How does a small protein hold on to a surface where opposite charges sit beside greasy side chains? Covering a hydrophobic patch is rewarding, but any charge stripped of its water along the way needs a partner. That is the problem posed by this site on a bacterial HD domain-containing protein.

Here is the target: MGESRIERAVDYITKLFQGNGDGHDLSHSLRVYKNAMSIAKAEGQGEEEIIALSALLHDCDDHKLFHTENNANARSFLQEEGLSEERIEEICRNINSVSFSKNRGRVPETIEGKIVQDADRLEAIGAIGIARCFQFGGSHGRSLENSIEHFYDKLLLVSKELNTPSAKKMAEKRDKLMEEFLKEWGEEMN

And here is the starting design, a 64-residue minibinder with two helices joined by a long loop: LKISDLTAEEVRAGRALLAENGLDQDPDDPDSPEELDPAEADRRRRRRRQILKAHDRRIAEARQ

In silico complex, binder last:
Amino acid sequence: MGESRIERAVDYITKLFQGNGDGHDLSHSLRVYKNAMSIAKAEGQGEEEIIALSALLHDCDDHKLFHTENNANARSFLQEEGLSEERIEEICRNINSVSFSKNRGRVPETIEGKIVQDADRLEAIGAIGIARCFQFGGSHGRSLENSIEHFYDKLLLVSKELNTPSAKKMAEKRDKLMEEFLKEWGEEMN
Amino acid sequence: LKISDLTAEEVRAGRALLAENGLDQDPDDPDSPEELDPAEADRRRRRRRQILKAHDRRIAEARQ
Repeated sequence: MGESRIERAVDYITKLFQGNGDGHDLSHSLRVYKNAMSIAKAEGQGEEEIIALSALLHDCDDHKLFHTENNANARSFLQEEGLSEERIEEICRNINSVSFSKNRGRVPETIEGKIVQDADRLEAIGAIGIARCFQFGGSHGRSLENSIEHFYDKLLLVSKELNTPSAKKMAEKRDKLMEEFLKEWGEEMN
Repeated sequence: LKISDLTAEEVRAGRALLAENGLDQDPDDPDSPEELDPAEADRRRRRRRQILKAHDRRIAEARQ
């Protein structure tokens, strides 16, 4: 009875974030993994192992937490797992293409990268997105109005740039929640 | 011009315009790698708004 590679990847990021974060980074990565696998199933496309590893490892070299270059933490895990250099490069390209803020709107080249990027983008919207927006504002000296403007500047636009029909469908409910939040906000602030 | 009326291409064009001006990082975005004090954030926000409003105006005019 042995652990799967995916289970070992979860163990790896668990230990990695335990020493270098506040716990939210691990839970985010696990939700991105779950979103990515749901999207992959609904689309009927993409190699599941590539998607899973790209999702689970996508933040393991995040510059806010780590001082690494060239995806060093992701490469270390993948090399220890014995993946070919070609496969390691494919996963690292997917990881590099995922960050909406860092990617500057580029579309990932592979279906696996597109799926993982969509999975990550979904984390920015809906209930989690609303909560994170105001949490950030409170800790960084932003007004409530500044935080509301962020909805119009980014959060309500995320769904239009999603790559897959399945992710667009998942985003519909999250968009509706944010729109209803803003409607109620406007009524209460008048 | 409403957000619901924007196409994916129009959204990407607006983002590209911000990036061309060195303004692609949203000062109110929890995912931004930049740390900005409130005054810097205000300046960034105002410049971004100016650019995006001009872009939205051009889109609205083109659709008439």

All the structures and outcomes we will discuss are computed, and none has been measured. Each step mutates the best design so far and is compared with it. The mutated residues always belong to the binder.

We begin with Asp28→Gln/Arg49→Ala. Asp28, in the long loop, forms a salt bridge with the target's Arg142 and lies against Asn146 and His150, while Arg49, in the second helix, pairs with the target's Glu149. Predicted affinity is lower, and no reliable binding arrangement emerges. Losing the charge pairs together may be responsible, but we cannot divide the blame.

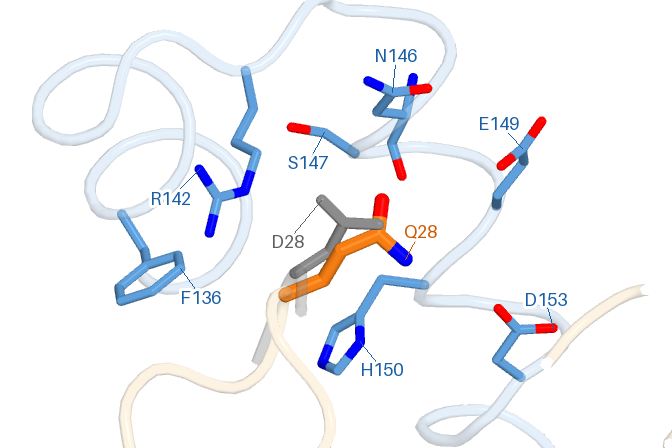
Asp28→Gln near the target's Arg142, Asn146 and His150, with the old side chain gray, the new one orange and target residues blue. Throughout, dashed lines are the polar contacts of just the one model drawn; the text goes by what most predictions agree on, which may be fewer bonds.

Next comes Pro30→Lys/Ala41→Gly. The loop's Pro30 rests on the target's Arg132 and Phe136, and its backbone hydrogen-bonds to Lys64. Ala41, in the second helix, touches the target's Arg142. The pair is computed to be unfavorable, leaving the binder's placement uncertain. Both mutations add backbone flexibility, which could be costly.

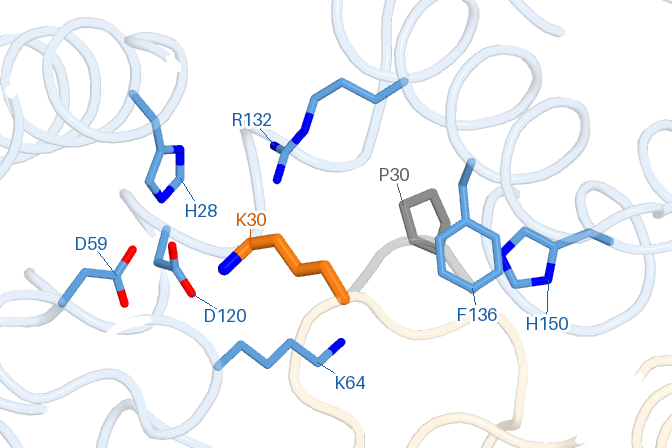
Pro30→Lys with the target's Lys64, Arg132 and Phe136.

Now consider Leu6→Val/Arg15→Ala/Arg45→Asn. Leu6, near the N-terminus, meets the target's Lys160 through both side chain and backbone. Arg15, in the first helix, pairs with the target's Glu161, and Arg45, in the second, lies against its Asn146, close to the like-charged Arg142. Predicted affinity decreases. Val6 keeps only the backbone hydrogen bond, and neither Ala15 nor Asn45 holds a steady contact, so the shorter side chains probably give up too much interface.

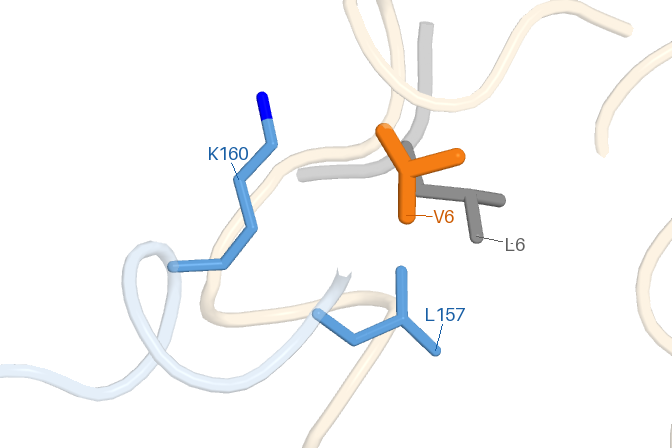
Leu6→Val beside the target's Leu157 and Lys160.

Ala8→Val/Glu35→Gln alters the periphery: Ala8, in the first helix, grazes the target's Lys160, and Glu35, in the loop, brushes its His140. This variant is a poorer predicted binder and cannot be placed with confidence. Such faint contacts do not explain the result.

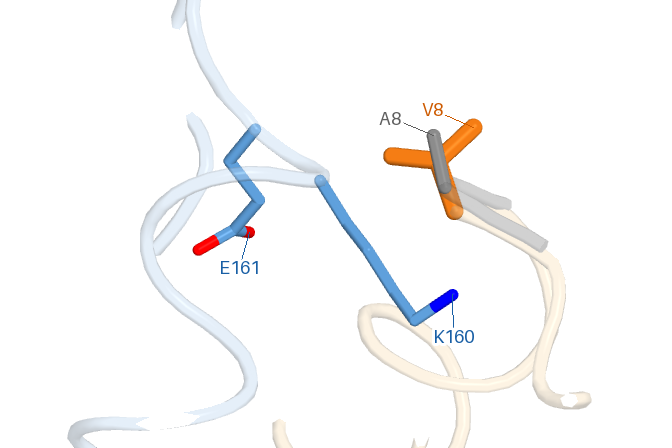
Ala8→Val near the target's Lys160 and Glu161.

With Arg15→Asn/Ser32→Glu we revisit the salt bridge to the target's Glu161 and change a loop serine whose backbone bonds to its Lys64. The design underperforms in silico. Asn15 still hydrogen-bonds to Glu161, and Glu32 trades the Lys64 bond for a salt bridge with the target's Arg104. A neutral amide may be a weak substitute for arginine, though either mutation could be at fault.

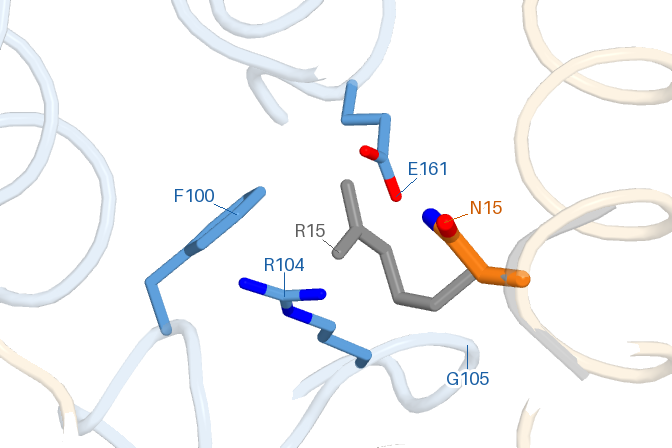
Arg15→Asn with the target's Phe100, Arg104 and Glu161.

We turn to Ile3→Val/Ser32→Asp/Lys53→Arg. Ile3, in the N-terminal tail, sits on the target's Tyr152, Leu156 and Leu157. Ser32 has its backbone bond to Lys64, and Lys53, in the second helix, has no lasting partner. Predicted affinity is higher, and we carry all three mutations forward. The binder shifts on the surface: Val3 keeps the hydrophobic patch, Asp32 just skims the target's Ser101, and Arg53 forms salt bridges with its Glu149 and Asp153. The binder's Asp24 now pairs with the target's Arg104, and its Asp26 loses a hydrogen bond to His150 but escapes the like-charged Asp153. Better charge matching is a plausible explanation, although no single mutation can claim it.

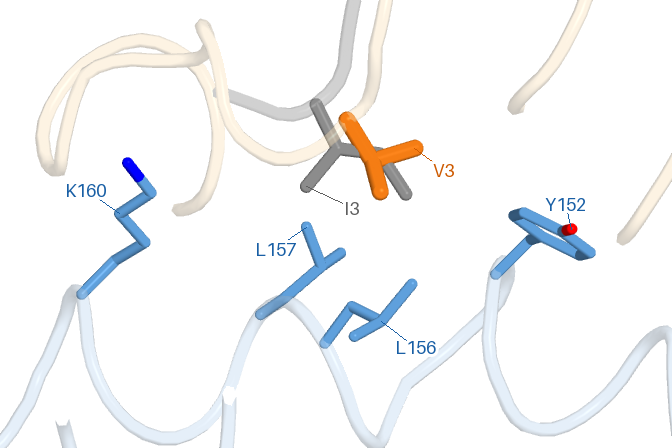
Ile3→Val against the target's Tyr152, Leu156 and Leu157.

From this new base comes Lys2→Ser/Val3→Ile/Arg15→Trp. Lys2 has no steady contact, Val3 covers the hydrophobic patch, and Arg15 now lies on the target's Phe100 as well as pairing with Glu161. Predicted affinity is much lower, with no dependable model of the complex. Isoleucine fitted the patch in the starting design, so suspicion leans toward the loss of Arg15.

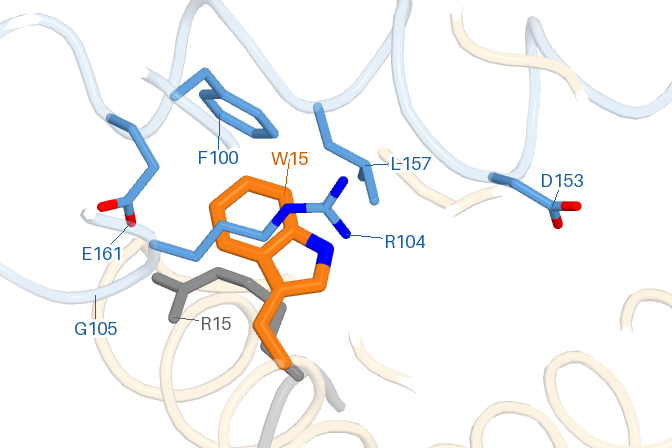
Arg15→Trp among the target's Phe100, Arg104, Leu157 and Glu161.

What about Leu6→Ala/Arg15→Ala? At this point Leu6 offers its backbone bond to the target's Lys160, and Arg15 spans Phe100 and Glu161. The combination is computed to be strongly unfavorable, and the binder finds no clear seat. Alanine can supply neither arginine's reach nor its charge, though trimming Leu6 may also hurt.

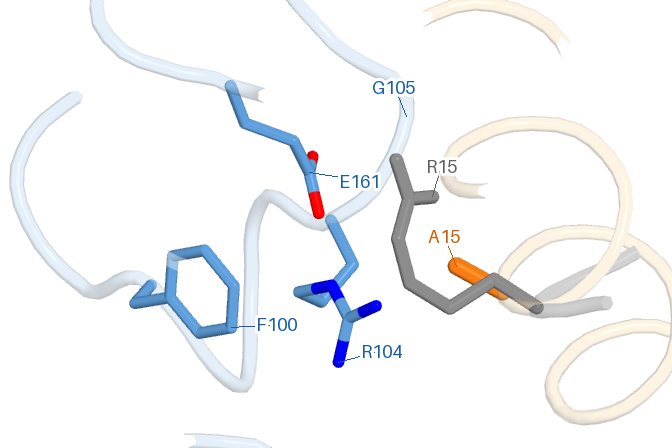
Arg15→Ala near the target's Phe100 and Glu161.

Asp24→Gln/Arg49→His changes charges of both signs. The loop's Asp24 pairs with the target's Arg104, and Arg49 with its Glu149 and Asp153. The result is a far poorer predicted binder, whose position remains unresolved. Histidine is shorter than arginine and mostly neutral, and glutamine is uncharged, so those salt bridges are presumably forfeited.

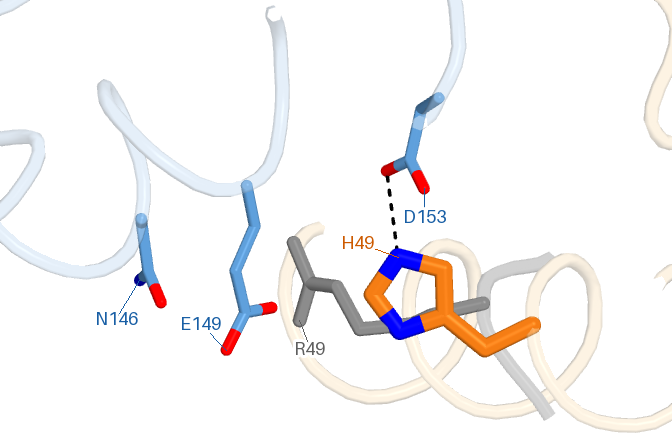
Arg49→His facing the target's Asn146, Glu149 and Asp153.

In Leu6→Met/Arg12→Ile, the old residues are the leucine bonded to the target's Lys160 and a first-helix arginine that only grazes its Glu161. Predicted affinity is essentially unchanged, and the mutations are not kept. Met6 preserves the backbone bond, Ile12 rests against Glu161, and the binder's Ser4 gains a hydrogen bond to the target's Glu179. Arg12's charge seems to matter little here.

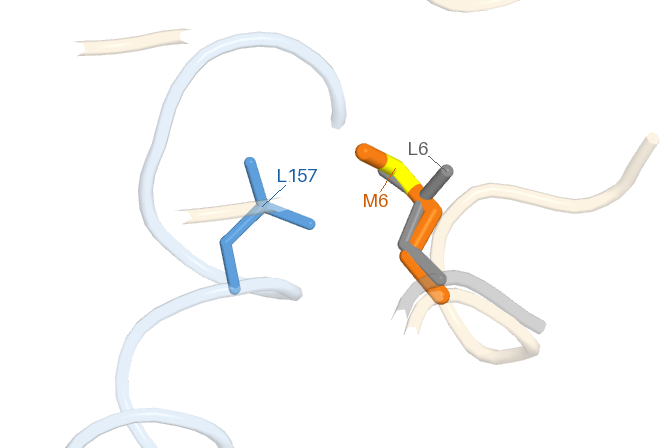
Leu6→Met beside the target's Leu157.

Asp29→Tyr/Pro33→Tyr brings aromatic rings into the loop, where Asp29 pairs with the target's Lys154 and Pro33 lightly touches its His63. Predicted affinity decreases. Tyr29 lies against the target's Ala124, His150, Lys154 and Leu155, and Tyr33 against its Phe136 and His140. The extra packing apparently fails to repay the lost salt bridge or the lost stiffness of proline.

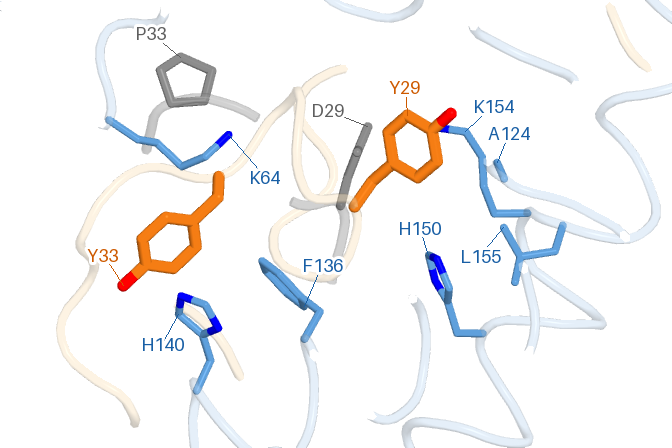
Asp29→Tyr/Pro33→Tyr with the target's Phe136, His140, His150 and Lys154.

Take Leu6→Lys/Arg12→Met/Pro33→Glu, which replaces the leucine at the target's Lys160 and the residues skimming its Glu161 and His63. This design underperforms in silico. Lys6 retains the backbone bond, and Met12 remains marginal. Glu33 packs against His63 and pairs with the target's Lys102, but also approaches its negatively charged Asp62, which may offset that gain.

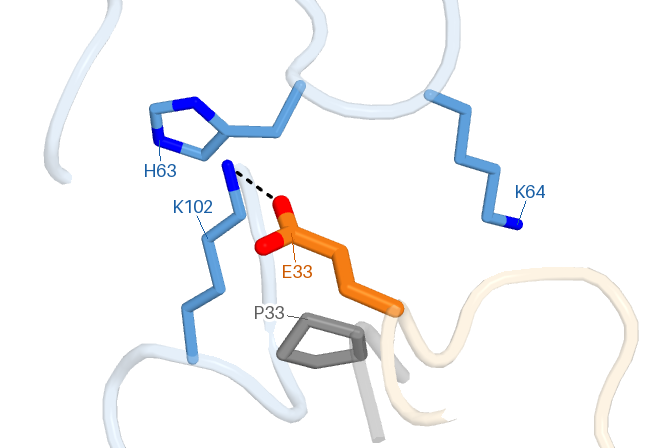
Pro33→Glu near the target's His63, Lys64 and Lys102.

Then we have Arg15→Trp/Pro30→Glu/Pro33→Glu. Arg15 contacts the target's Phe100 and Glu161, Pro30 its Lys64 and Phe136, and Pro33 the edge of His63. Predicted affinity is lower. Trp15 spreads over the target's Phe100, Arg104 and Leu157 but abandons Glu161, while Glu30 and Glu33 pair with its Arg132 and Lys102, respectively. These new contacts may not cover the cost of the missing arginine and a floppier loop.

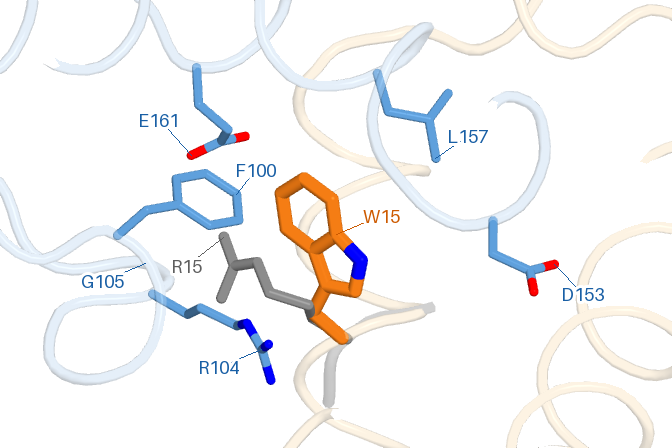
Arg15→Trp with the target's Phe100, Arg104, Leu157 and Glu161.

Arg12→Lys/Asp24→Trp/Asp29→Tyr replaces the arginine grazing the target's Glu161 and the aspartates paired with its Arg104 and Lys154. Predicted affinity decreases sharply, and no trustworthy arrangement is found. Since Arg12 has already been replaced without harm, exchanging the acids for bulky neutral rings is the likelier cause.

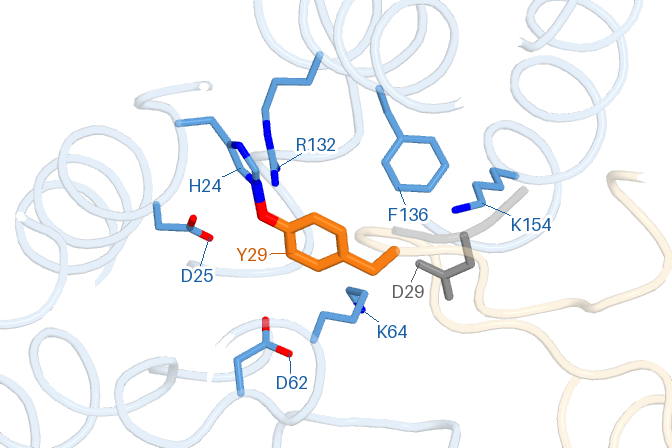
Asp29→Tyr amid the target's Lys64, Arg132, Phe136 and Lys154.

Glu34→Trp/Asp56→Arg changes a loop residue and a second-helix residue, neither in steady contact with the target. The variant outperforms in silico and becomes the best design so far. Trp34 still has no regular partner, whereas Arg56 hydrogen-bonds to the backbone of the target's Tyr152. Reversing a negative charge near the target's Asp153 could also help, but the mutations are not tested separately.

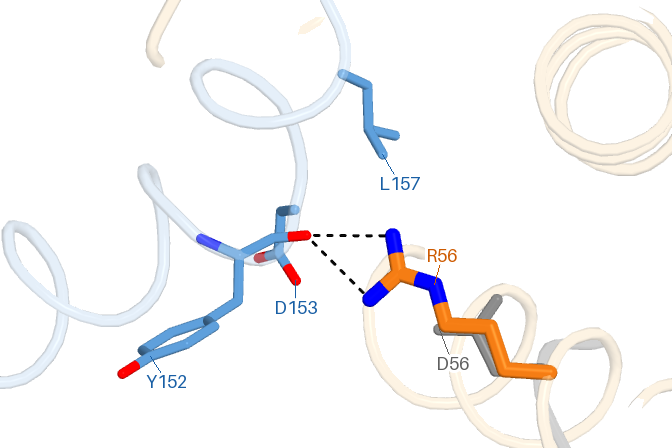
Asp56→Arg by the target's Tyr152, Asp153 and Leu157.

On that background we try Asp28→Met/Arg45→Leu. Asp28 pairs with the target's Arg142 and touches its His150, while Arg45 lies against its Arg142 and Asn146. Predicted affinity increases, and both mutations stay. Met28 nestles among the target's Arg142, Asn146, Ser147 and His150, and Leu45 rests on Asn146. In the binder's loop, Pro27 regains a backbone bond to Arg142, and Asp29 and Asp31 pair with the target's Lys154 and Lys64, respectively. Nonpolar packing, with one less positive charge beside Arg142, probably outweighs the surrendered salt bridge. The earlier Gln28 and Asn45, each in other company, were polar replacements.

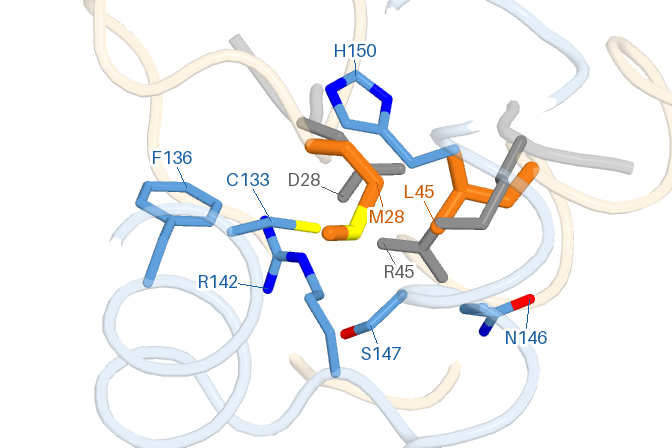
Asp28→Met/Arg45→Leu around the target's Arg142, Asn146, Ser147 and His150.

Now look at Val11→Ser/Asp29→Asn. Val11, in the first helix, sits against the target's Leu157, Lys160 and Glu161. Asp29 hydrogen-bonds to the target's Ser101 and pairs with its Lys154. The change is computed to be unfavorable. Ser11 adds a hydrogen bond to Glu161 but loses Lys160, and Asn29 keeps Ser101 but loses the salt bridge, as does the binder's nearby Asp26. Less hydrophobic cover and weaker charge pairing could both contribute.

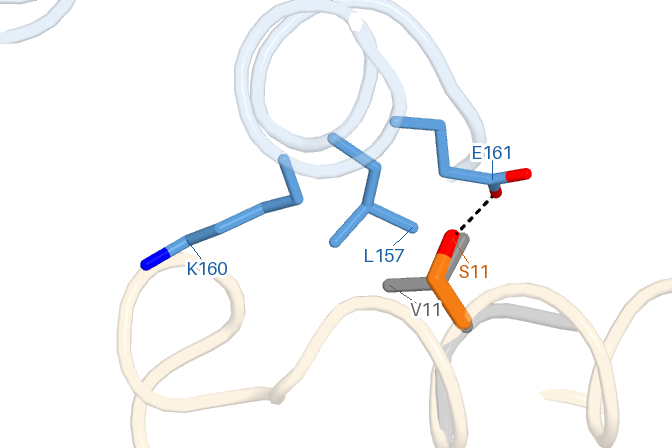
Val11→Ser with the target's Leu157, Lys160 and Glu161.

The best design overall therefore carries Ile3→Val/Asp28→Met/Ser32→Asp/Glu34→Trp/Arg45→Leu/Lys53→Arg/Asp56→Arg. It is a far better predicted binder than the starting design, and its interface is modelled with confidence.

Its sequence is: LKVSDLTAEEVRAGRALLAENGLDQDPMDPDDPWELDPAEADRRLRRRRQILRAHRRRIAEARQ

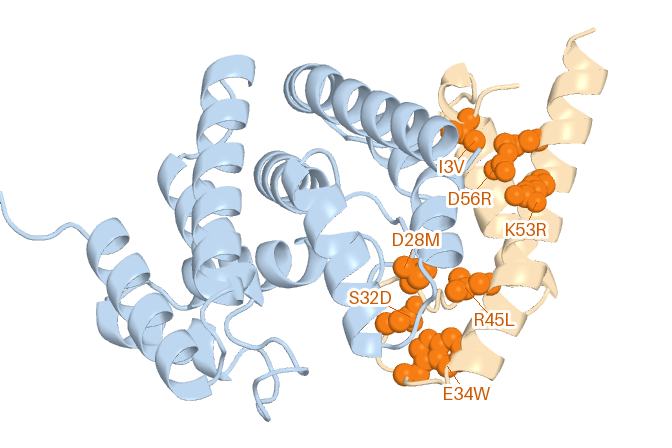
The whole final complex, with the target pale blue, the binder pale orange and side chains that differ from the start as orange spheres.

So what does this target want? Because the mutations came in groups, we are reading patterns. The predictions favor aliphatic side chains at binder positions 3, 6 and 11, covering the target's patch around Leu157, with the backbone at 4 and 6 bonded to its Lys160. They favor arginine at 15, spanning the target's Phe100 and Glu161, and at 49 and 53, facing its Glu149. Arginine at 56 accompanies a gain, though its hydrogen bond does not persist in the final model.

In the loop, the predictions favor acids at 26, 29 and 31 for the target's Lys154 and Lys64, and proline at 30 against its Phe136. Near the target's Arg142 and Asn146, they favor nonpolar methionine at 28 and leucine at 45.

They argue against replacing the binder's Arg15, Asp24, Asp29, Arg49, Pro30 or Pro33, since every variant that does so has lower predicted affinity. In particular, avoid trading a well-placed charge for an aromatic ring simply because the ring touches more of the target.